Biochemist: What is the target, and what is the starting design?
Target, a rhodanese domain-containing protein from Chytriomycetaceae: MWSSQSAPTLEPEELADWMRDPSKKPNVDYLVVDVRDEDFIGGHISKALNVPSKDFHKDPSSFAAQLAAPKKVVFHCALSQVRGPKAANAYLRDVVAATGSNQQVYVLQGGFTSWQLRYGKDASLTENYDEELWKHNY
Starting nanobody: QVQLQESGGGLVQPGGSLRLSCAASGTIYGLLFMGWYRQAPGKERELVASIFLETYKKYAESVEGRFTISRDNVKNTLYLQMNSLKPEDTAMYYCRDEETESWGQGTQVTVSS

The two are predicted to dock like this:
Amino acid sequence: MWSSQSAPTLEPEELADWMRDPSKKPNVDYLVVDVRDEDFIGGHISKALNVPSKDFHKDPSSFAAQLAAPKKVVFHCALSQVRGPKAANAYLRDVVAATGSNQQVYVLQGGFTSWQLRYGKDASLTENYDEELWKHNY
Amino acid sequence: QVQLQESGGGLVQPGGSLRLSCAASGTIYGLLFMGWYRQAPGKERELVASIFLETYKKYAESVEGRFTISRDNVKNTLYLQMNSLKPEDTAMYYCRDEETESWGQGTQVTVSS
């Protein structure tokens, strides 16, 4: 069934466990792809790659080489309700299925909004965190 | 599923003002990331203003200083205050929930002498 897949969700705690595991290396074992657009502010998951969703959907396959190395690719947006799943599923369809890759593709449950509530202040897990932005709005 | 309904459009003379409203329903997370877009006949739909959370706002260069985006999370309503209107602002105006990529049906703004 090469055309009907959807990426499963990944809990924030599980991603944090990967990031804290010294045997797992970013961009080898996992890569976080943050598809936020103008809302890519207030911090991001450590070592995440920002690929704005509007750029990604112009040609998802053009990102294949850039995203090919890690065993696991985790997509997310602010809430992971639409933009994150859409990007993950496009990658599954246009890259993983099209090339026969064995990469595992996930959507981070709750997006950066959920992540920052739990891990925003942890500098090993979150870069450039703006607590004031989130404290008054979320 | 988010549903969006715009209102407040109409006919106005150059230099006038209008306030557009976009009532939202069906949202679990509120109006986290919202935008106003416009489309004149024969042109592509373009972003006019966006708001993320309550305070992070962006504007198209052509409307900066004249238009103000805001929202009321209690009423689940997005606003666009449009001042110093010009004939070039004539368009159908749409609100969009940028997170869910949902569109409203639009409200017509016509700026004409």
């Amino acid at each position: 069934m090469w055309s009907s897949q959807s990426a499963p969700t990944l809990e924030p705690e599980e991603l944090a466990d990967w990031m804290r595991d010294p045997s797992k290396k970013p961009n080898v074992d996992y890569l976080v792809v943050d598809v936020r657009d103008e809302d890519f502010i207030g911090g991001h998951i450590s070592k995440a790659l920002n690929v704005p969703s509007k750029d990604f959907h112009k040609d998802p396959s053009s990102f294949a080489a850039q995203l090919a190395a890690p065993k696991k690719v985790v997509f997310h947006c602010a809430l992971s309700q639409v933009r994150g799943p859409k990007a993950a599923n496009a990658y599954l369809r246009d890259v993983v299925a099209a090339t026969g890759s064995n990469q595992q593709v996930y959507v981070l449950q709750g997006g950066f909004t959920s992540w920052q509530l739990r891990y925003g202040k942890d500098a090993s897990l979150t870069e450039n965190y703006d607590e004031e932005l989130w404290k008054h709005n979320y | 599923q988010v549903q969006l309904q715009e209102s407040g459009g109409g006919l106005v003379q150059p230099g006038g003002s209008l306030r557009l409203s976009c009532a939202a329903s069906g949202t679990i997370y509120g109006l986290l990331f919202m935008g106003w877009y416009r489309q004149a006949p024969g042109k592509e739909r373009e972003l006019v203003a966006s708001i993320f959370l309550e305070t992070y706002k962006k504007y198209a260069e052509s409307v900066e200083g004249r238009f103000t985006i805001s929202r009321d999370n209690v009423k689940n309503t997005l606003y666009l205050q449009m001042n110093s209107l010009k004939p070039e602002d004539t368009a159908m105006y749409y609100c969009r929930d940028e997170e869910t990529e949902s569109w409203g049906q639009g409200t017509q703004v016509t700026v004409s002498s």

Structural biologist: Every structure and outcome here is computed, and none is measured. Numbering runs sequentially along each chain, not by an antibody scheme. In the nanobody's CDR1, Tyr29 and Leu32 rest on target Leu79, and Phe33 lies against target Glu38, Asp39 and Arg83. In CDR2, Phe52, Leu53 and Tyr56 together cover target Ile41, Leu133, Trp134 and Tyr138, while Glu54 meets target Asn137. In CDR3, Glu99 and Glu101 form salt bridges with target Arg83 and Lys86. Each variant is compared with the best design so far, called the reference.

Biochemist: How does Glu99Gly/Glu101Tyr in CDR3 fare?

Structural biologist: It scores far below the reference, with no reliable binding mode predicted. Neither glycine nor tyrosine can replace a carboxylate in the salt bridges to target Arg83 and Lys86, and glycine also lacks a side chain to lay against target Leu79. Lost charge pairing is a likely cause, though the two edits cannot be separated.

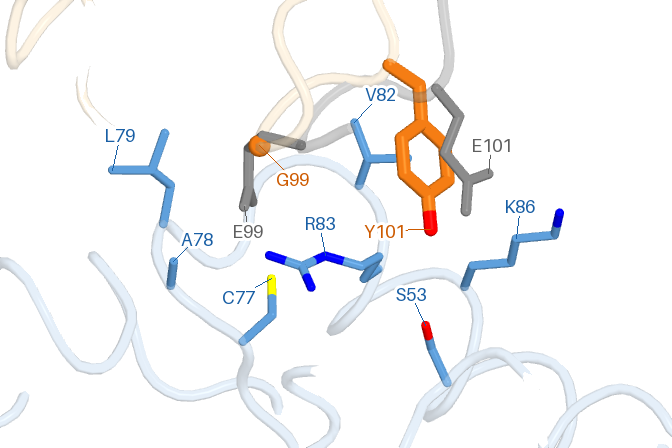
Glu99Gly/Glu101Tyr near target Leu79, Arg83 and Lys86, with old side chains in gray, new ones in orange and target residues in blue. Dashes in these pictures mark polar contacts in a single prediction; some don't hold up in repeat predictions, and the text doesn't count them.

Biochemist: What about Thr100His, between those glutamates?

Structural biologist: This scores above the reference and is carried forward. Threonine and histidine both touch target Val82. The ring may offer that hydrophobic side chain a broader surface, but no new partner appears to explain the gain.

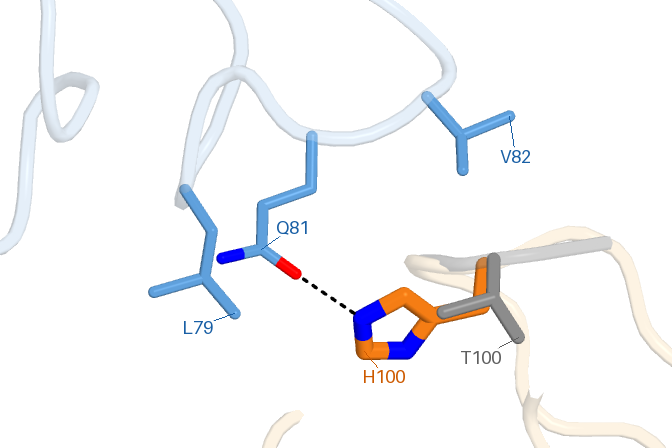
Thr100His beside target Leu79, Gln81 and Val82.

Biochemist: And Leu32Asn/Phe33Gln in CDR1?

Structural biologist: The pair scores far below the reference, and its placement becomes uncertain. Leu32 lies against target Leu79 and Tyr138, and Phe33 against target Glu38, Asp39 and Arg83. Amides offer less nonpolar surface and are costly to bury without hydrogen-bond partners, which may be the trouble at either site.

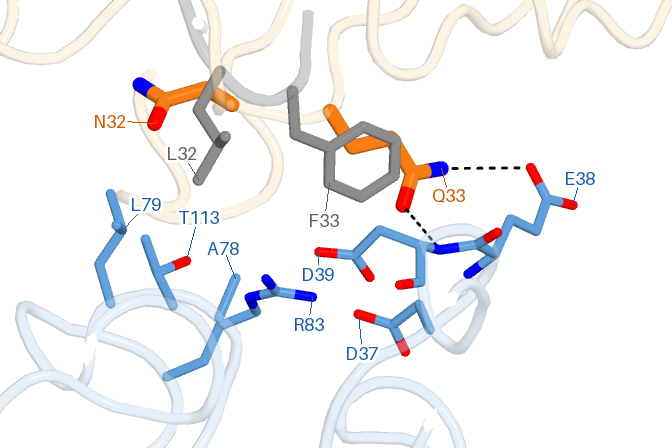
Leu32Asn/Phe33Gln near target Glu38, Asp39, Leu79 and Arg83.

Biochemist: What happens with Tyr29Leu/Tyr56Lys/Glu99Leu, one edit in each CDR?

Structural biologist: That variant scores well below the reference, with no convincing docked arrangement. The edits remove Tyr29's hydrogen bond to target Gln81, put a charge where Tyr56 meets hydrophobic target Ile41, and take away Glu99's salt bridge to target Arg83. Any of these could contribute.

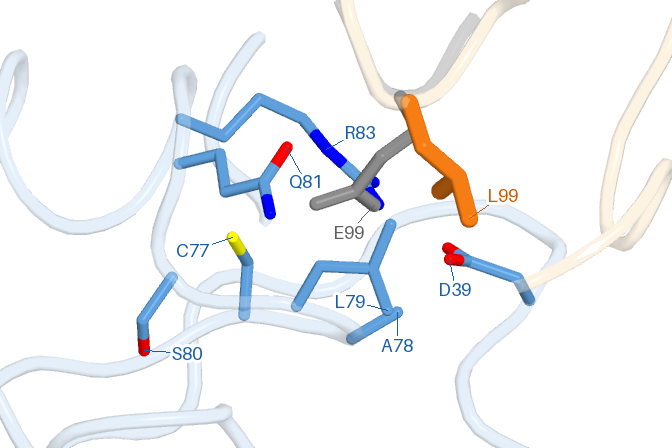
Glu99Leu, one of the three edits, near target Asp39, Leu79 and Arg83.

Biochemist: How about Glu54Lys in CDR2 together with Glu98Pro in CDR3?

Structural biologist: Together they score above the reference, and both are kept. Position 54 touches target Asn137 with either charge. Glu98 only grazes target Arg83, whereas Pro98 hydrogen-bonds to it through the backbone and rests on target Asp39. Framework Tyr37 gains a hydrogen bond to target Glu38, while Glu99 loses one to the backbone of target Leu79. Proline may stiffen the loop, and less negative charge may suit the acidic patch, but neither edit can claim the credit alone.

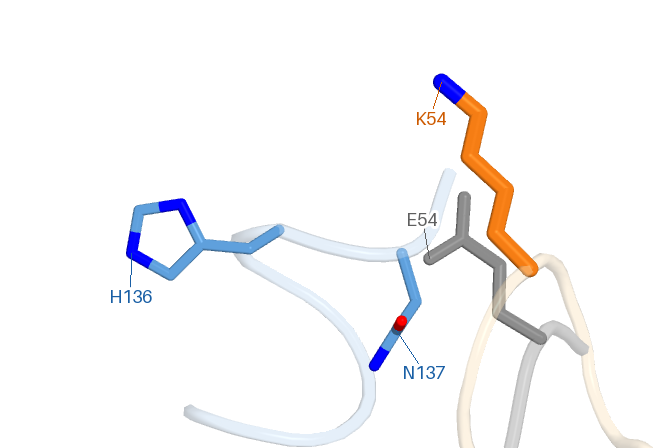
Glu54Lys, one of the two edits, beside target His136 and Asn137.

Biochemist: What does Leu32Val do in CDR1?

Structural biologist: It scores below the reference. Valine still touches target Leu79, as leucine does, so the partner is unchanged. Being shorter and branched closer to the backbone, it presumably fills the space less well.

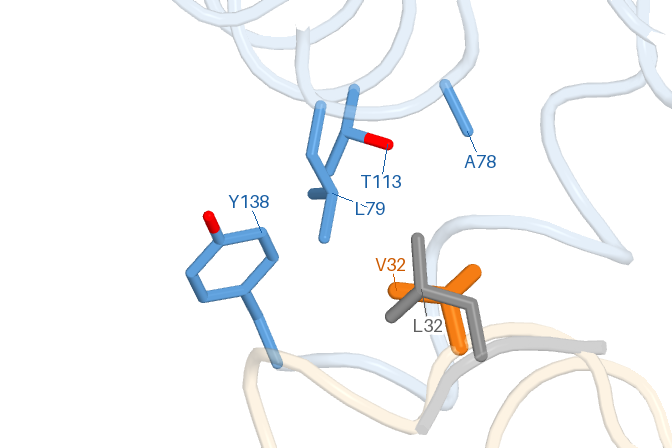
Leu32Val near target Ala78, Leu79 and Tyr138.

Biochemist: And Phe52Tyr/Pro98Asn/Glu101Pro, across CDR2 and CDR3?

Structural biologist: These score far below the reference, and no dependable complex emerges. Phe52 sits among target Ile41, Leu133 and Trp134, where an added hydroxyl may be unwelcome. Asn98 releases proline's constraint on the loop, and Pro101 cannot make glutamate's salt bridge to target Lys86. The blame cannot be apportioned.

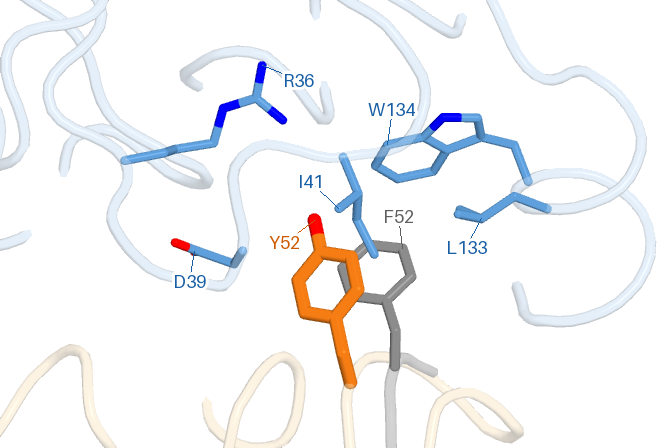
Phe52Tyr, one of the three edits, near target Ile41, Leu133 and Trp134.

Biochemist: How does Tyr29Asp in CDR1 compare?

Structural biologist: It scores about level with the reference, which stays as it is. Tyrosine leans on target Gln81 and Val82, while aspartate hardly reaches Gln81. Giving up the ring at no evident cost suggests that these contacts contribute little.

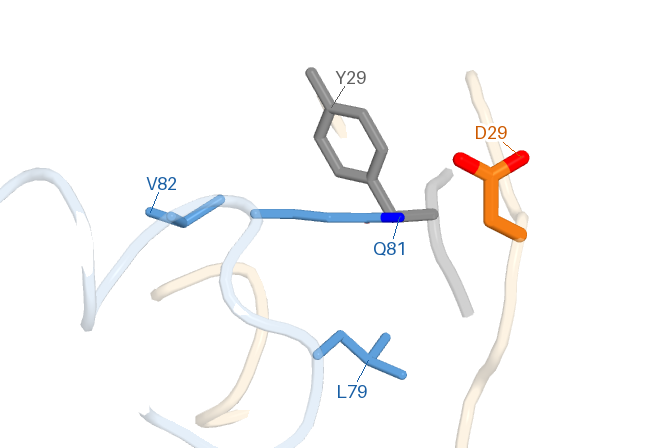
Tyr29Asp near target Leu79, Gln81 and Val82.

Biochemist: What comes of Phe33Tyr in CDR1 with Lys54Ile/Tyr56Leu in CDR2?

Structural biologist: The combination scores above the reference and takes its place. Tyr33 keeps phenylalanine's contacts with target Glu38, Asp39 and Ile41. Ile54 spreads across target His136, Asn137 and Tyr138, where lysine meets only Asn137. Leu56 stays on target Leu133 but gives up tyrosine's contact with target Ile41. A better nonpolar fit along CDR2 is plausible, though this variant alone cannot say which edit matters.

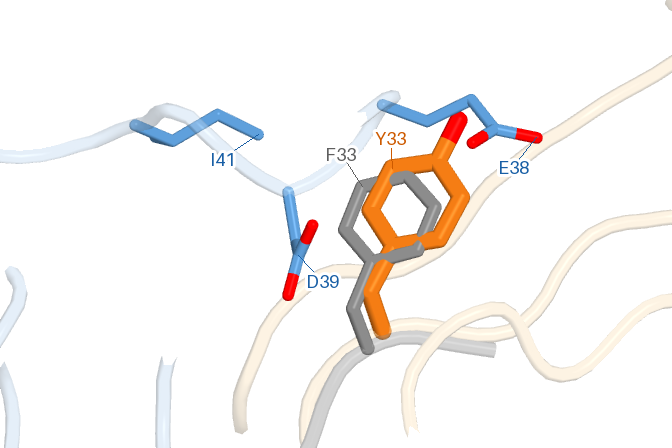
Phe33Tyr, one of the three edits, beside target Glu38, Asp39 and Ile41.

Biochemist: What about Leu31Val/Leu53Ile/Glu99Met, spread over the three CDRs?

Structural biologist: It scores far below the reference, without a trustworthy predicted position on the target. Leu31 hydrogen-bonds through its backbone to target Tyr138, and Leu53 nestles against target Leu133, Trp134 and Tyr138, so altered branching could disturb either. Methionine removes Glu99's repulsion from target Asp39, but also its salt bridge to target Arg83. Every variant replacing Glu99 fares badly, although always alongside other edits.

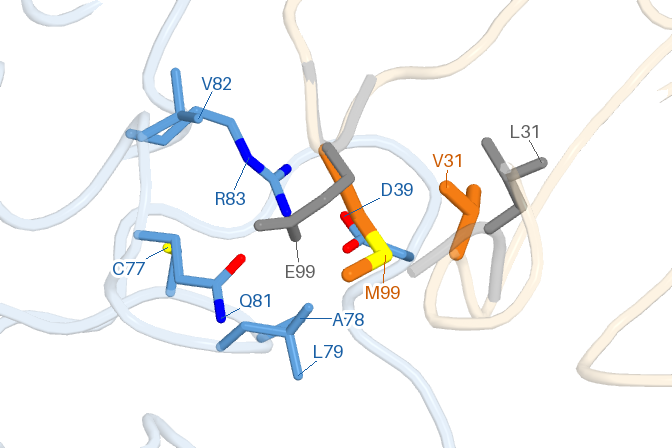
Leu31Val and Glu99Met, two of the three edits, with target Asp39, Leu79 and Arg83.

Biochemist: And Leu53Gly/Ile54Lys in CDR2?

Structural biologist: This pair scores below the reference. Gly53 abandons leucine's contacts with target Leu133, Trp134 and Tyr138 and merely brushes target Asn137. Lys54 trades isoleucine's packing for a backbone hydrogen bond to that asparagine. Binder Thr55 gains one there too, and Glu101 bonds to target Ser53, but these polar additions apparently do not repay the lost hydrophobic contact.

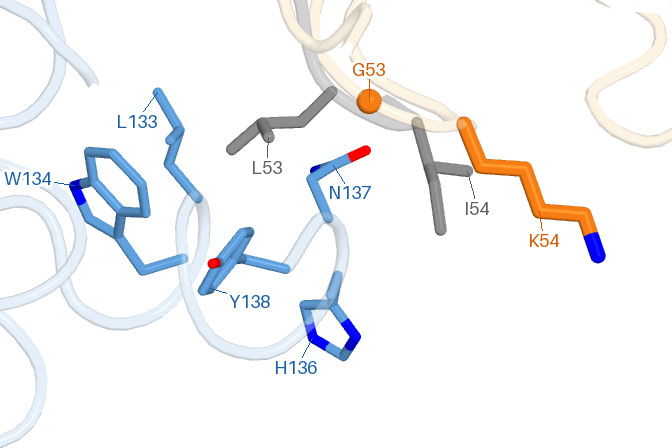
Leu53Gly/Ile54Lys near target Leu133, Trp134, Asn137 and Tyr138.

Biochemist: What does Leu56Tyr, restoring the starting residue, do alone?

Structural biologist: On its own it scores far below the reference. Tyrosine keeps the contact with target Leu133 and adds target Ile41, so the contacts do not explain the drop. The bulkier, hydroxyl-bearing ring may fit less comfortably. The result suggests that Leu56 contributes to the earlier three-edit gain.

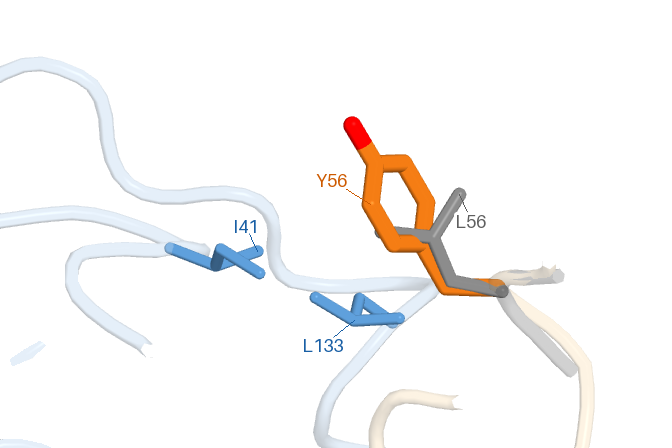
Leu56Tyr beside target Ile41 and Leu133.

Biochemist: And Ile54Lys by itself?

Structural biologist: The variant scores roughly the same as the reference, so Ile54 remains. Lysine loses isoleucine's contacts with target His136 and Tyr138, but still touches target Asn137 and makes a backbone hydrogen bond to it. The position seems to accept either chemistry, so isoleucine's wider footprint probably adds little.

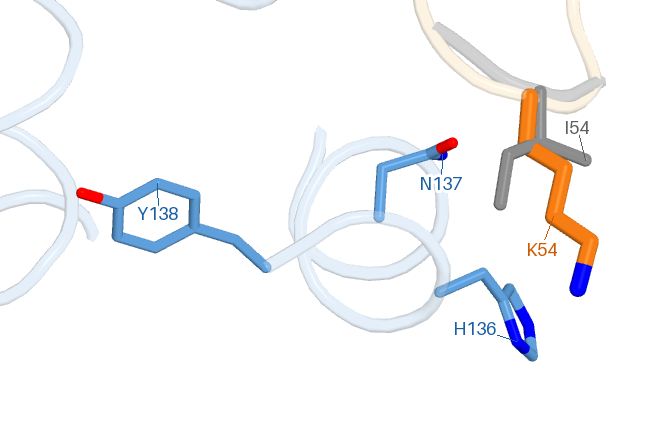
Ile54Lys beside target His136, Asn137 and Tyr138.

Biochemist: How about Leu53Gly by itself?

Structural biologist: That scores far below the reference. Leucine's packing against target Leu133, Trp134 and Tyr138 disappears, and new backbone hydrogen bonds from binder Ile54 and Thr55 to target Asn137 fail to compensate. This points to the missing leucine as the cost in Leu53Gly/Ile54Lys, though the contacts leave it unclear why that pair suffers less.

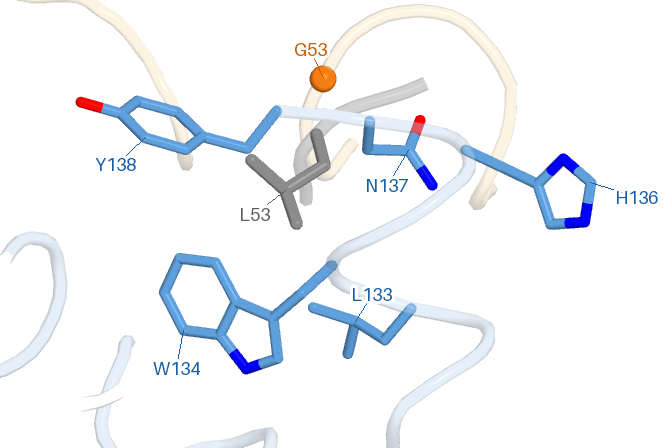
Leu53Gly near target Leu133, Trp134 and Tyr138.

Biochemist: What happens with Pro98Arg in CDR3?

Structural biologist: Arginine scores far below the reference and leaves the complex poorly defined. Pro98 rests on target Glu38 and hydrogen-bonds through its backbone to target Arg83. A positive charge might seem to suit the glutamate, but it could also repel Arg83, and the long, flexible side chain replaces a ring that probably holds the loop in shape.

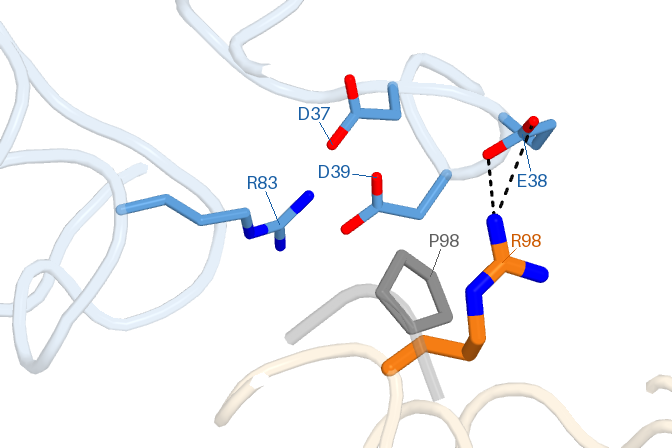
Pro98Arg near target Glu38, Asp39 and Arg83.

Biochemist: And Leu32Ile in CDR1 with Leu56Tyr in CDR2?

Structural biologist: They score below the reference. Leu32 reaches target Leu79, Trp134 and Tyr138, whereas isoleucine keeps only Leu79. Tyr56 touches target Leu133 as leucine does, but binder Leu53 loses that contact. The drop is smaller than with Leu56Tyr alone, so it cannot be pinned on isoleucine despite its reduced reach.

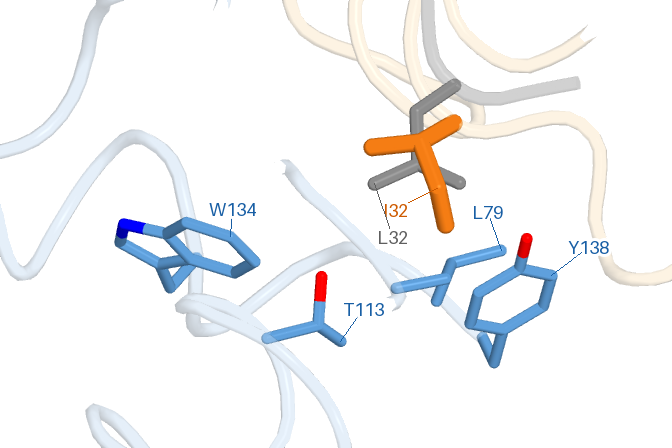
Leu32Ile, one of the two edits, near target Leu79, Trp134 and Tyr138.

Biochemist: Which design is best overall?

Structural biologist: The one carrying Phe33Tyr/Glu54Ile/Tyr56Leu/Glu98Pro/Thr100His. It scores far above the start, and its interface is predicted with confidence.
Final nanobody: QVQLQESGGGLVQPGGSLRLSCAASGTIYGLLYMGWYRQAPGKERELVASIFLITLKKYAESVEGRFTISRDNVKNTLYLQMNSLKPEDTAMYYCRDPEHESWGQGTQVTVSS

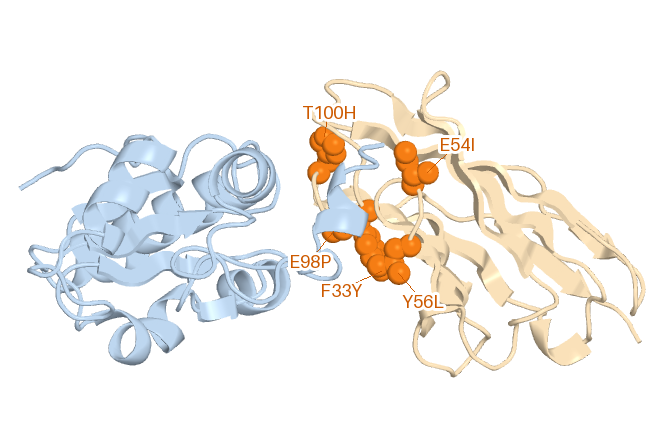
The final complex, with the target in pale blue, the binder in pale orange and side chains that differ from the start as orange spheres.

Biochemist: So what does this target want from a binder?

Structural biologist: The predictions favor well-fitted hydrophobic side chains over target Ile41, Leu79, Leu133, Trp134 and Tyr138. Single edits support leucine at binder positions 32, 53 and 56, and Phe52 shares that surface. They also favor proline at 98 and histidine over threonine at 100, although His100 has no clear contact in the final model.

Beside this, the modelled charges are complementary: binder Glu99 and Glu101 pair with target Arg83 and Lys86, and binder Arg96 with target Glu38. The two binder glutamates and an aromatic ring at 33 look worth keeping, though that evidence comes only from combined edits. Positions 29 and 54 appear tolerant.

The predictions argue against shortening Leu32 or Leu53, putting tyrosine at 56 or arginine at 98, and giving up hydrophobic packing for extra backbone hydrogen bonds.